# A nanobody against the helical surface of HigA

The surface covered by this nanobody was a mostly helical patch of HigA, an HTH-type transcriptional regulator and antitoxin from Rhodospira. It combined acidic, nonpolar and basic side chains with a few loop residues. All structures and binding effects described here came from computation, not from experiment.

Target sequence: MPPVTVHPIRTDADHRAALARIEHLMAADTPADDDELTVLAALVEDWEDRHIPMAPPEPLAAIRFRMEQQGLTLDDLAPLLGGQARAEDVLAGRRDLTVPMIRALRDHLGIPADVLIGHGPASAA

Starting nanobody: QVQLQESGGGLVQPGGSLRLSCAASGLTSSNFALSWYRQAPGKERELVATTLASGSYAQYADSVKGRFTISRDNAKNTVSLQMNSLKPEDTAVYYCNLYQVVDDDDYDYWGQGTQVTVSS

This is the structural model for those sequences.
Amino acid sequence: MPPVTVHPIRTDADHRAALARIEHLMAADTPADDDELTVLAALVEDWEDRHIPMAPPEPLAAIRFRMEQQGLTLDDLAPLLGGQARAEDVLAGRRDLTVPMIRALRDHLGIPADVLIGHGPASAA
Amino acid sequence: QVQLQESGGGLVQPGGSLRLSCAASGLTSSNFALSWYRQAPGKERELVATTLASGSYAQYADSVKGRFTISRDNAKNTVSLQMNSLKPEDTAVYYCNLYQVVDDDDYDYWGQGTQVTVSS
């Protein structure tokens, strides 16, 4: 069986070239290409795992995660988010978290304030 | 106007138990968080336990986990704190607290406090 020659992916350019090679080999559809495709896919996956970091959870995702873990309902959150109707709007993304809401979520649910504010200065109100 | 009245404090020996109760009046809904705080002499007031509208959620200070249980009866507008395996360091004035956010503002209501003393 002839060897497959591949190169490590070290740069963004290497990554783009690997993706382009994968597209080419898939279009050609020959049996010898399956080994190369398998190796290239593994190299791409490894590089993406190391170079495309997990995005921090959005504030709403953090709240929903805590609700699911602890069996919390909208009624439970209502006192922390300005009432039942307002809490529904916040959880649907129709209304922003306010500083009092963030403080309440931190104090009563133990969700860190920096998670609720997000990671960028533009997320601060 | 919201009023909170604590009861159930007293003197107890180490290892003993007490049950604190807080009756809330003047409420138009159950849309608030209920908590117990305590303040020992020379120390800052600290959160002991909190519960939310359903009464099924509870969060406790690490120092009381496994010994204290908060419970809430929305039909009677009461919150209770069952305190077991009491220690001298639990000696404090215990306060009932009602908390809610309305629109963009927050509101606190406090009871007068009830003394708990754990001493042999």
């Amino acid at each position: 069986m002839p060897p497959v020659t591949v190169h490590p992916i070290r740069t963004d350019a290497d990554h783009r070239a690997a993706l382009a090679r994968i597209e080419h080999l898939m279009a050609a559809d020959t049996p010898a290409d399956d080994d190369e495709l398998t190796v290239l896919a593994a190299l791409v996956e490894d590089w993406e795992d190391r170079h495309i970091p997990m995005a921090p959870p959005e504030p709403l995702a953090a709240i929903r995660f805590r609700m699911e873990q602890q069996g919390l309902t909208l009624d439970d959150l209502a006192p922390l988010l300005g009432g039942q109707a307002r809490a529904e709007d916040v959880l649907a993304g129709r209304r922003d978290l306010t500083v009092p809401m963030i403080r309440a979520l931190r104090d009563h649910l133990g969700i860190p304030a920096d998670v609720l504010i997000g990671h960028g200065p533009a997320s601060a109100a | 106007q919201v009023q909170l009245q604590e009861s159930g404090g007293g003197l107890v020996q180490p290892g003993g138990s007490l049950r604190l109760s807080c009756a809330a009046s003047g409420l138009t809904s159950s849309n608030f968080a209920l908590s117990w705080y305590r303040q020992a002499p020379g120390k800052e007031r600290e959160l002991v336990a909190t519960t939310l509208a359903s009464g099924s959620y509870a969060q406790y200070a690490d120092s009381v986990k496994g010994r204290f249980t908060i419970s809430r009866d929305n039909a009677k507008n009461t919150v209770s704190l069952q305190m077991n395996s009491l220690k001298p360091e639990d000696t404090a004035v215990y306060y009932c607290n009602l908390y809610q956010v309305v629109d963009d503002d927050d509101y606190d209501y406090w009871g007068q406090g009830t003394q708990v003393t754990v001493s042999s």

Residues are numbered sequentially along each chain, not by an antibody scheme. Each trial made substitutions in the reference, the best nanobody up to that point. The starting design had no reliably predicted position on HigA.

## The CDR loops

Trial 1 combined F32→G + A53→V + S54→V, and the nanobody was predicted to bind worse. It removed an aromatic ring from CDR1 and added branched side chains to CDR2. Neither version docked convincingly, so contacts could not explain the result.

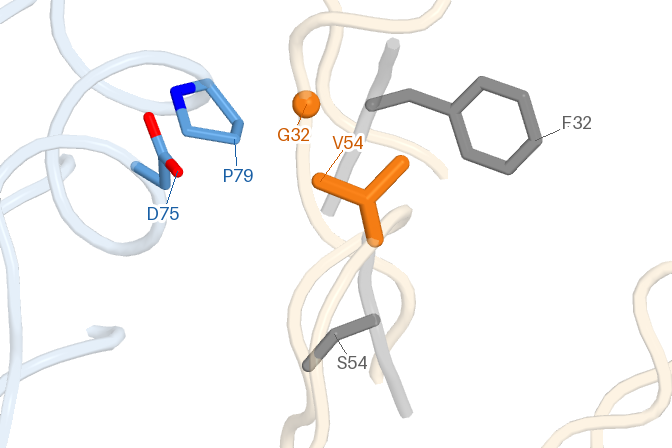
S54→V and F32→G near target D75 and P79, with the old binder laid onto the new pose; in the close-ups, old side chains are gray, new ones orange and target residues blue. Each close-up shows one of several predicted models, with close polar atoms joined by dashes; the text counts only contacts that most of the models share.

Trial 2, Y99→V in CDR3, gave a predicted loss. Valine offered much less surface than tyrosine, but with the placement still uncertain, no particular contact could be blamed.

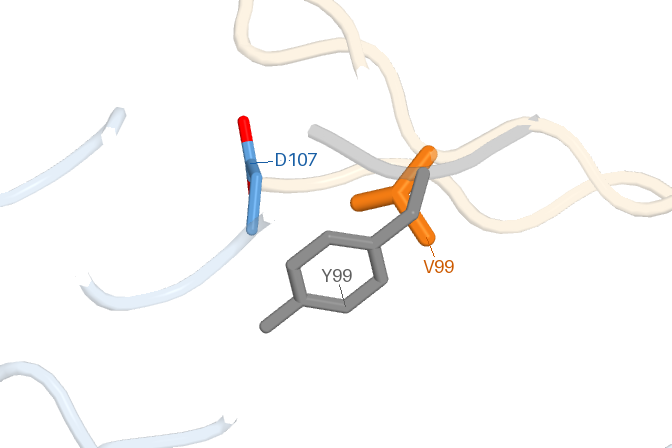
Y99→V near target D107, with the old binder laid onto the new pose.

With L52→I in trial 3, the modelled interaction got weaker. This CDR2 substitution kept the side chain's size and moved its branch nearer the backbone. Again there was no dependable pose to interpret.

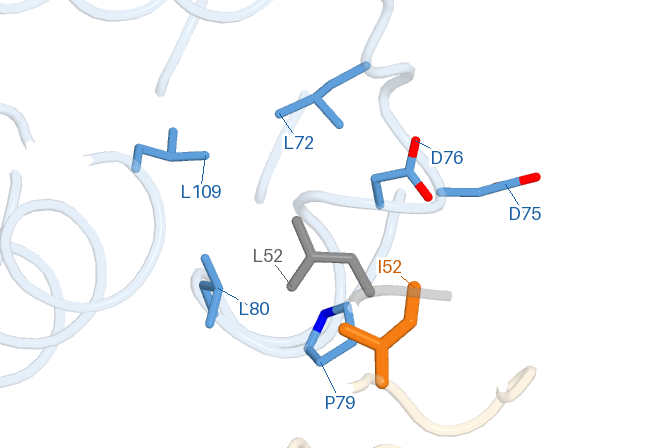
L52→I among target L72, D76, P79, L80 and L109.

Trial 4, S54→F, left predicted binding about the same. The new ring lay against target D75, but that contact brought no clear advantage, and the starting design remained the reference.

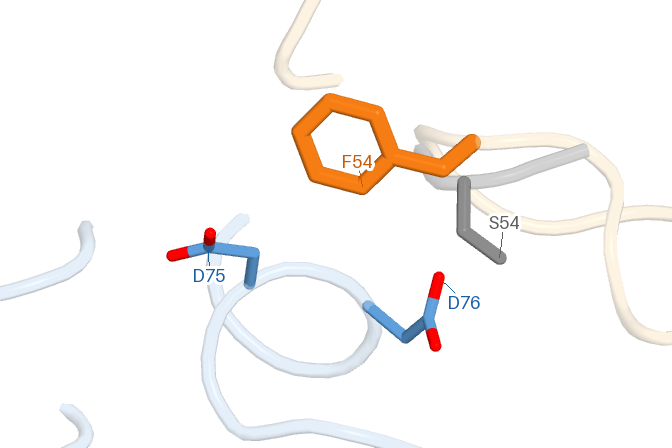
S54→F beside target D75 and D76.

## CDR2 and the target surface around D76

Trial 5 made A53→P, and the design was predicted to bind better. The nanobody now had a defined pose, with P53 resting against target D76 and P79. Proline restricts the backbone and presents a compact nonpolar ring, so it may have both shaped CDR2 and supplied a fitting surface. P53 was carried forward.

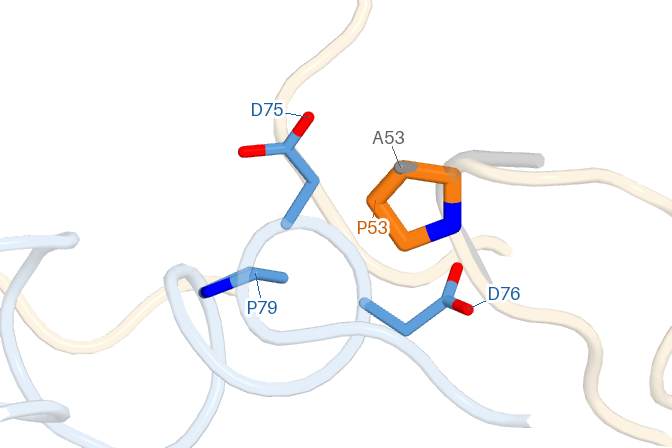
A53→P near target D75, D76 and P79, with the old binder laid onto the new pose.

L52→H, in trial 6, brought a large predicted loss. Binder L52 had sat against target D76 and L80, whereas the histidine variant could not be placed with confidence. A flat, polar ring probably suited this spot poorly. Since isoleucine had also fallen short, shape seemed to matter along with hydrophobicity.

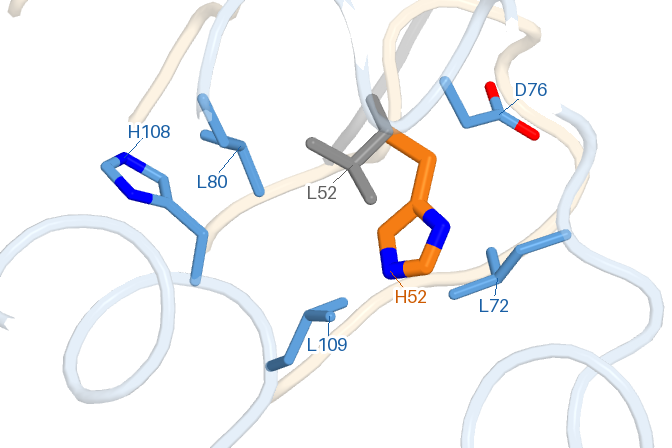
L52→H among target L72, D76, L80, H108 and L109, with the variant laid onto the earlier design's pose.

In trial 7, S54→I made the modelled interaction much weaker. Binder S54 had hydrogen-bonded to target D76 through both its backbone and its side chain, and with isoleucine the pose became uncertain. The likely cause was replacing a hydroxyl with nonpolar bulk beside a carboxylate. Phenylalanine had been tolerated here, but in a design without P53 that had no established bonds to lose.

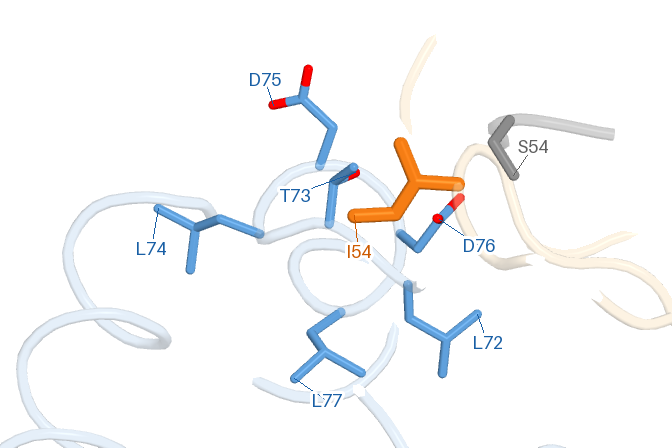
S54→I beside the target stretch from L72 to L77, including D76.

## The surface around target L80 and H108

Trial 8 combined A33→N + V101→Y + D104→Y and was predicted to bind far more weakly. In the reference, binder A33 touched target H108 and binder D104 formed a salt bridge with R86. Binder V101 lay against L80 and G82 while making a backbone-to-backbone hydrogen bond with P79. The variant had no settled pose. Crowding and the lost charge were both plausible causes, and the trial could not separate them.

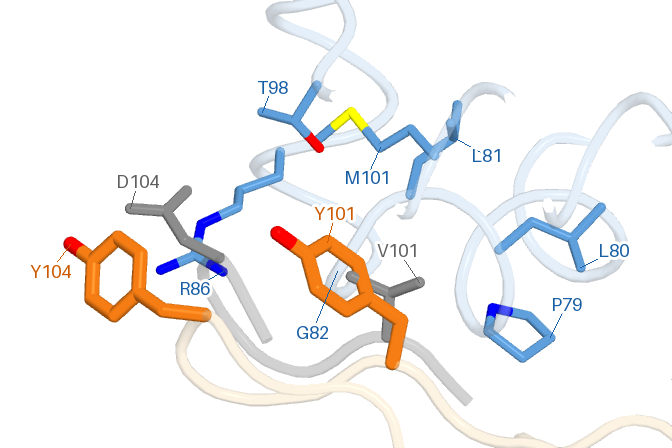
V101→Y and D104→Y near target P79, L80, G82 and R86.

After L52→V in trial 9, the nanobody was predicted to bind worse. Valine kept the contact with target D76 but touched L72 instead of L80, and binder Y57 lost its hydrogen bond to the backbone of target H108. The shorter side chain apparently failed to reach L80 and may have shifted the loop. Leucine had now outperformed isoleucine, histidine and valine, suggesting a need for its particular reach and branching.

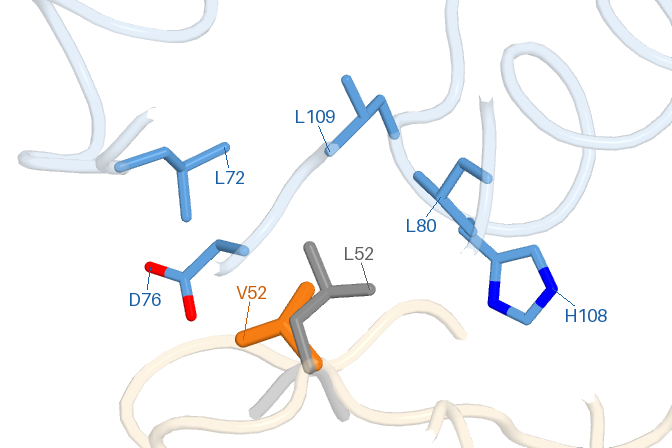
L52→V among target L72, D76, L80, H108 and L109.

Trial 10, Y99→F, produced a predicted gain. Phenylalanine retained the tyrosine's contacts with target L80 and A104 and also met H108. The hydroxyl had made no evident hydrogen bond to HigA, so removing it may have let the ring sit more comfortably on this largely nonpolar surface. The earlier result with valine was consistent with the ring itself being useful. F99 joined the reference.

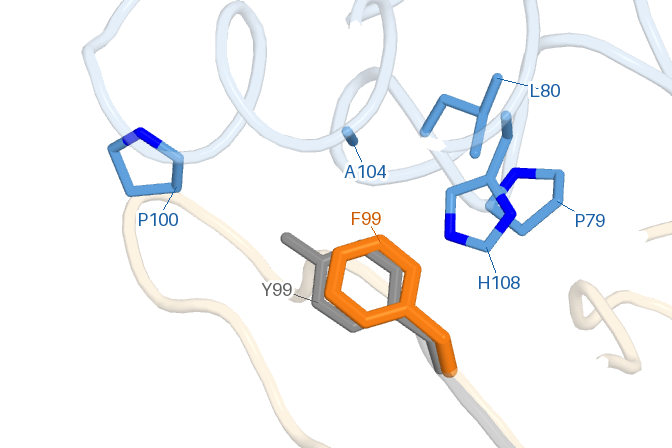
Y99→F near target L80, A104 and H108.

For trial 11, P53→G + F99→Q + D106→L, the modelled interaction was much weaker. Binder P53 had contacted target D76 and P79, F99 had covered L80, A104 and H108, and D106 had touched P100 and formed a salt bridge with R103. No reliable pose remained. The variant undid two earlier gains and removed a charge at once, so no single substitution could be held responsible.

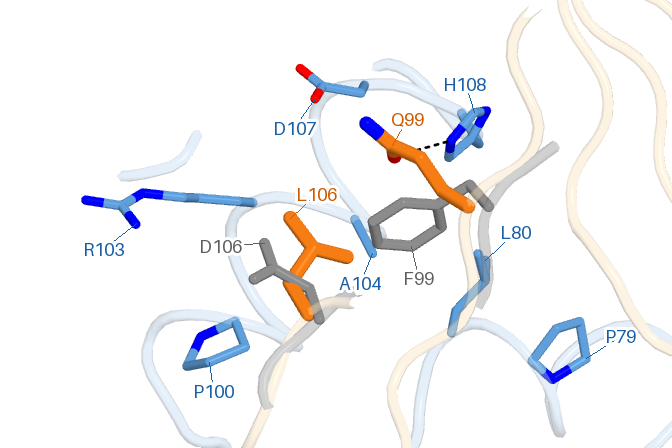
F99→Q and D106→L near target L80, P100, R103, A104 and H108.

## The edge of CDR3 and the CDR2 contacts

Trial 12 made D108→E in the binder, with no appreciable change in predicted binding. Neither acid held a steady contact with HigA, so the extra length apparently had nothing to act on. The reference kept D108.

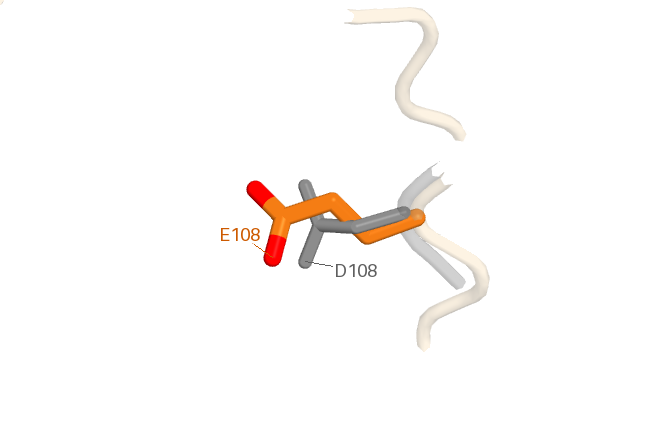
D108→E, with no target residue close enough to be drawn.

Y57→M in trial 13 was predicted to bind far worse. Methionine still lay against target Q70, L72 and L109, and binder L52 even gained a contact with L72, but the tyrosine's hydrogen bond to the backbone of target H108 was gone. That bond, perhaps with the rigid ring that positioned it, appeared to be worth more than nonpolar contact alone. The two tyrosines thus differed: the hydroxyl at binder position 57 had a partner, while the one at 99 had been dispensable.

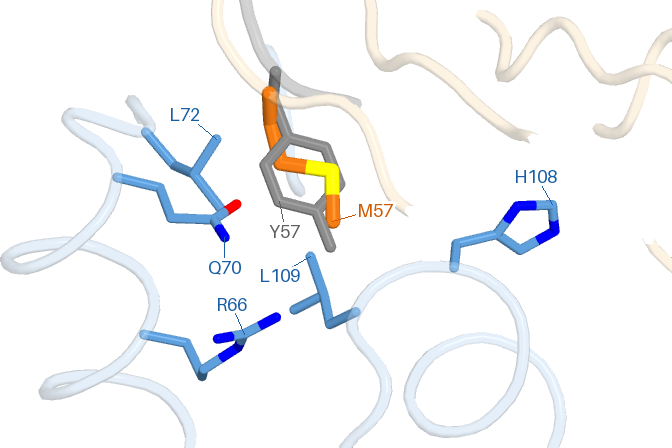
Y57→M near target Q70, L72, H108 and L109.

Trial 14, S54→G, gave a predicted loss. Glycine preserved the backbone hydrogen bond to target D76 but could not make the side-chain one. In CDR3, binder D103 also lost its backbone hydrogen bond to target R86. Because glycine added no bulk, the result suggested that the serine hydroxyl itself contributed in this pose. The larger loss with isoleucine could have reflected crowding as well.

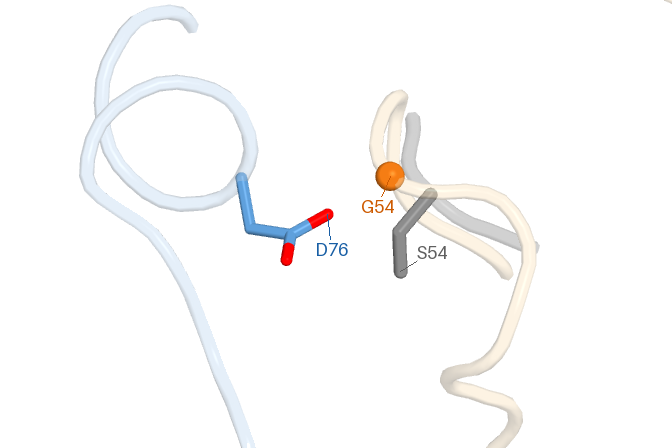
S54→G beside target D76.

With A33→M + S35→D + L52→K in trial 15, the design was predicted to bind much more weakly. Binder A33 had rested on target H108, S35 had only grazed it, and L52 had contacted D76 and L80. The variant's position could no longer be resolved. Lysine might have seemed a match for D76, but every single replacement of L52 had already fared worse. The added bulk and charge near H108 may also have contributed.

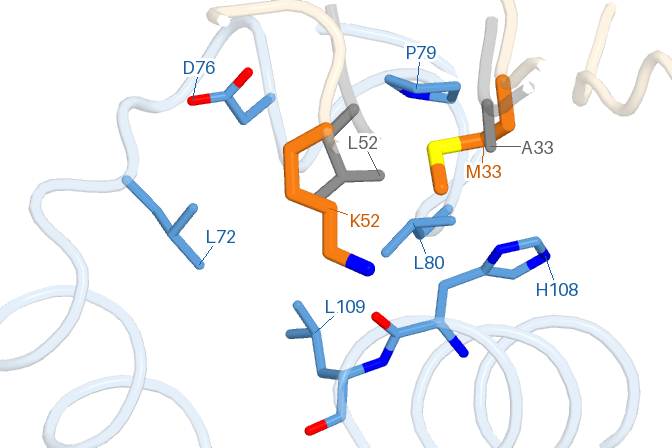
L52→K and A33→M near target D76, L80 and H108, with the variant laid onto the earlier design's pose.

## CDR3 and the helix bearing target P100

Trial 16 made V101→I, and the nanobody was predicted to bind more tightly. Isoleucine kept the backbone hydrogen bond with target P79 and the contacts with L80, G82 and P100, and it extended to M101. Binder D103 gained a backbone-to-backbone hydrogen bond with target G82. The extra carbon probably filled the nonpolar space better. The gain came even though binder F99 lost contact with H108 and binder D106 with P100, so those contacts were apparently not essential. I101 was carried forward.

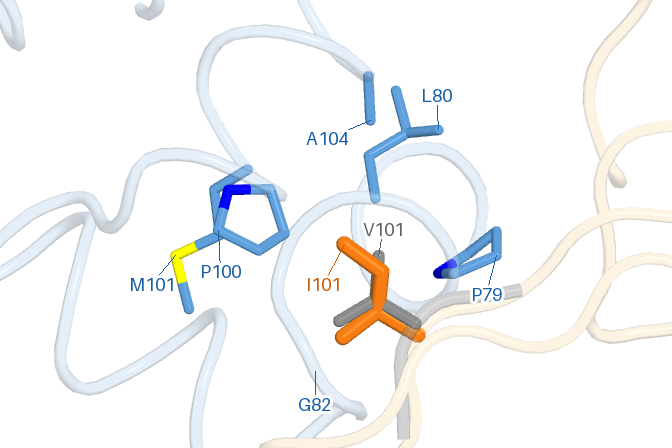
V101→I near target P79, L80, G82, P100 and M101, with the old binder laid onto the new pose.

In trial 17, F32→A + D106→E + D108→E made the modelled interaction stronger. Binder D106 had no steady contact in the current reference, whereas the longer E106 lay against target P100 and formed a salt bridge with R103. Binder position 32 only brushed target P79 before and after, and position 108 stayed clear of HigA. E106 was the likeliest contributor, especially as D108→E alone had been neutral, but it was never isolated from F32→A. All three substitutions entered the reference.

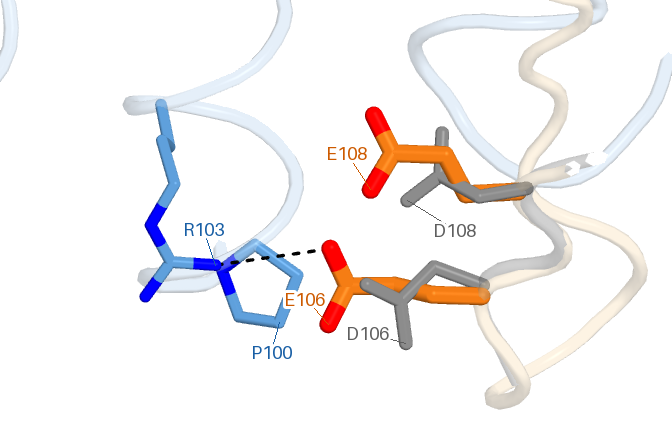
D106→E and D108→E, with target P100 and R103.

Trial 18, I101→V, caused a large predicted loss. Valine retained the backbone bond with target P79 and the contact with G82, but no longer reached P100 or M101. This reversal supported the inference that isoleucine's extra reach mattered, now in a different background. The reference kept I101.

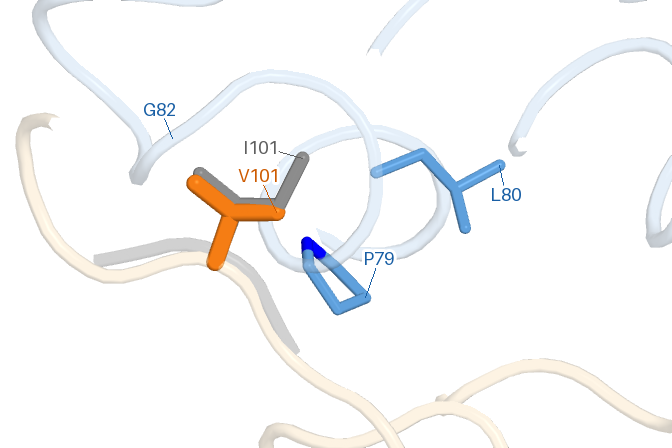
I101→V near target P79, L80 and G82, with the old binder laid onto the new pose.

## The interface as a whole

The best design was the one from trial 17, carrying F32→A + A53→P + Y99→F + V101→I + D106→E + D108→E. It was predicted to bind far better than the starting nanobody, and its interface was modelled with confidence.

Final nanobody: QVQLQESGGGLVQPGGSLRLSCAASGLTSSNAALSWYRQAPGKERELVATTLPSGSYAQYADSVKGRFTISRDNAKNTVSLQMNSLKPEDTAVYYCNLFQIVDDDEYEYWGQGTQVTVSS

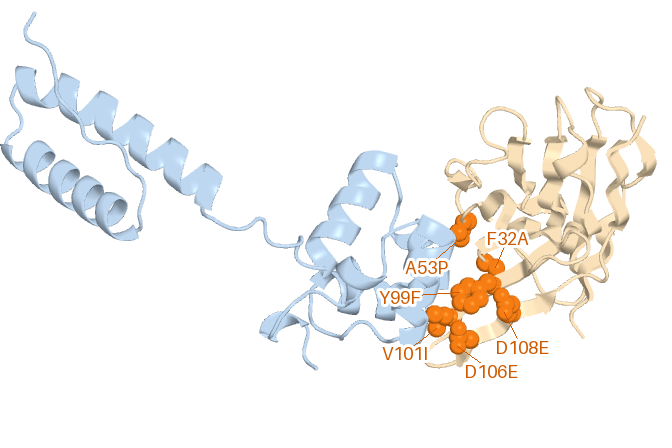
The whole final complex, with HigA pale blue, the nanobody pale orange and the side chains that differ from the start as orange spheres.

In CDR2, the predictions favored leucine at 52 against target D76 and L80, proline at 53 against D75, D76 and P79, and serine at 54 to hydrogen-bond with D76. At 57 they favored tyrosine, which covered target Q70, L72 and L109 while bonding to the H108 backbone. Binder A33 and T50 also met target H108, T50 with a hydrogen bond, and binder Q59 bonded to the backbone of target G110. None of those three was varied alone.

In CDR3, the predictions favored a nonpolar ring at 99, over target L80, A104 and H108. They favored isoleucine at 101, which reached target P100 and M101 while its backbone paired with P79. Acidic side chains met the target's arginines, with binder D103 and D104 at R86 and E106 at R103, although their individual contributions remained untested. The choice of acid at binder position 108 appeared to matter little.

The changes to avoid, according to the predictions, were shortening or reshaping L52, removing the hydrogen-bonding side chains at 54 and 57 in this pose, and shrinking 99 or 101 to valine. Overall, the modelled surface favored closely fitted nonpolar side chains around target P79, L80 and P100, bordered by hydrogen bonds and salt bridges.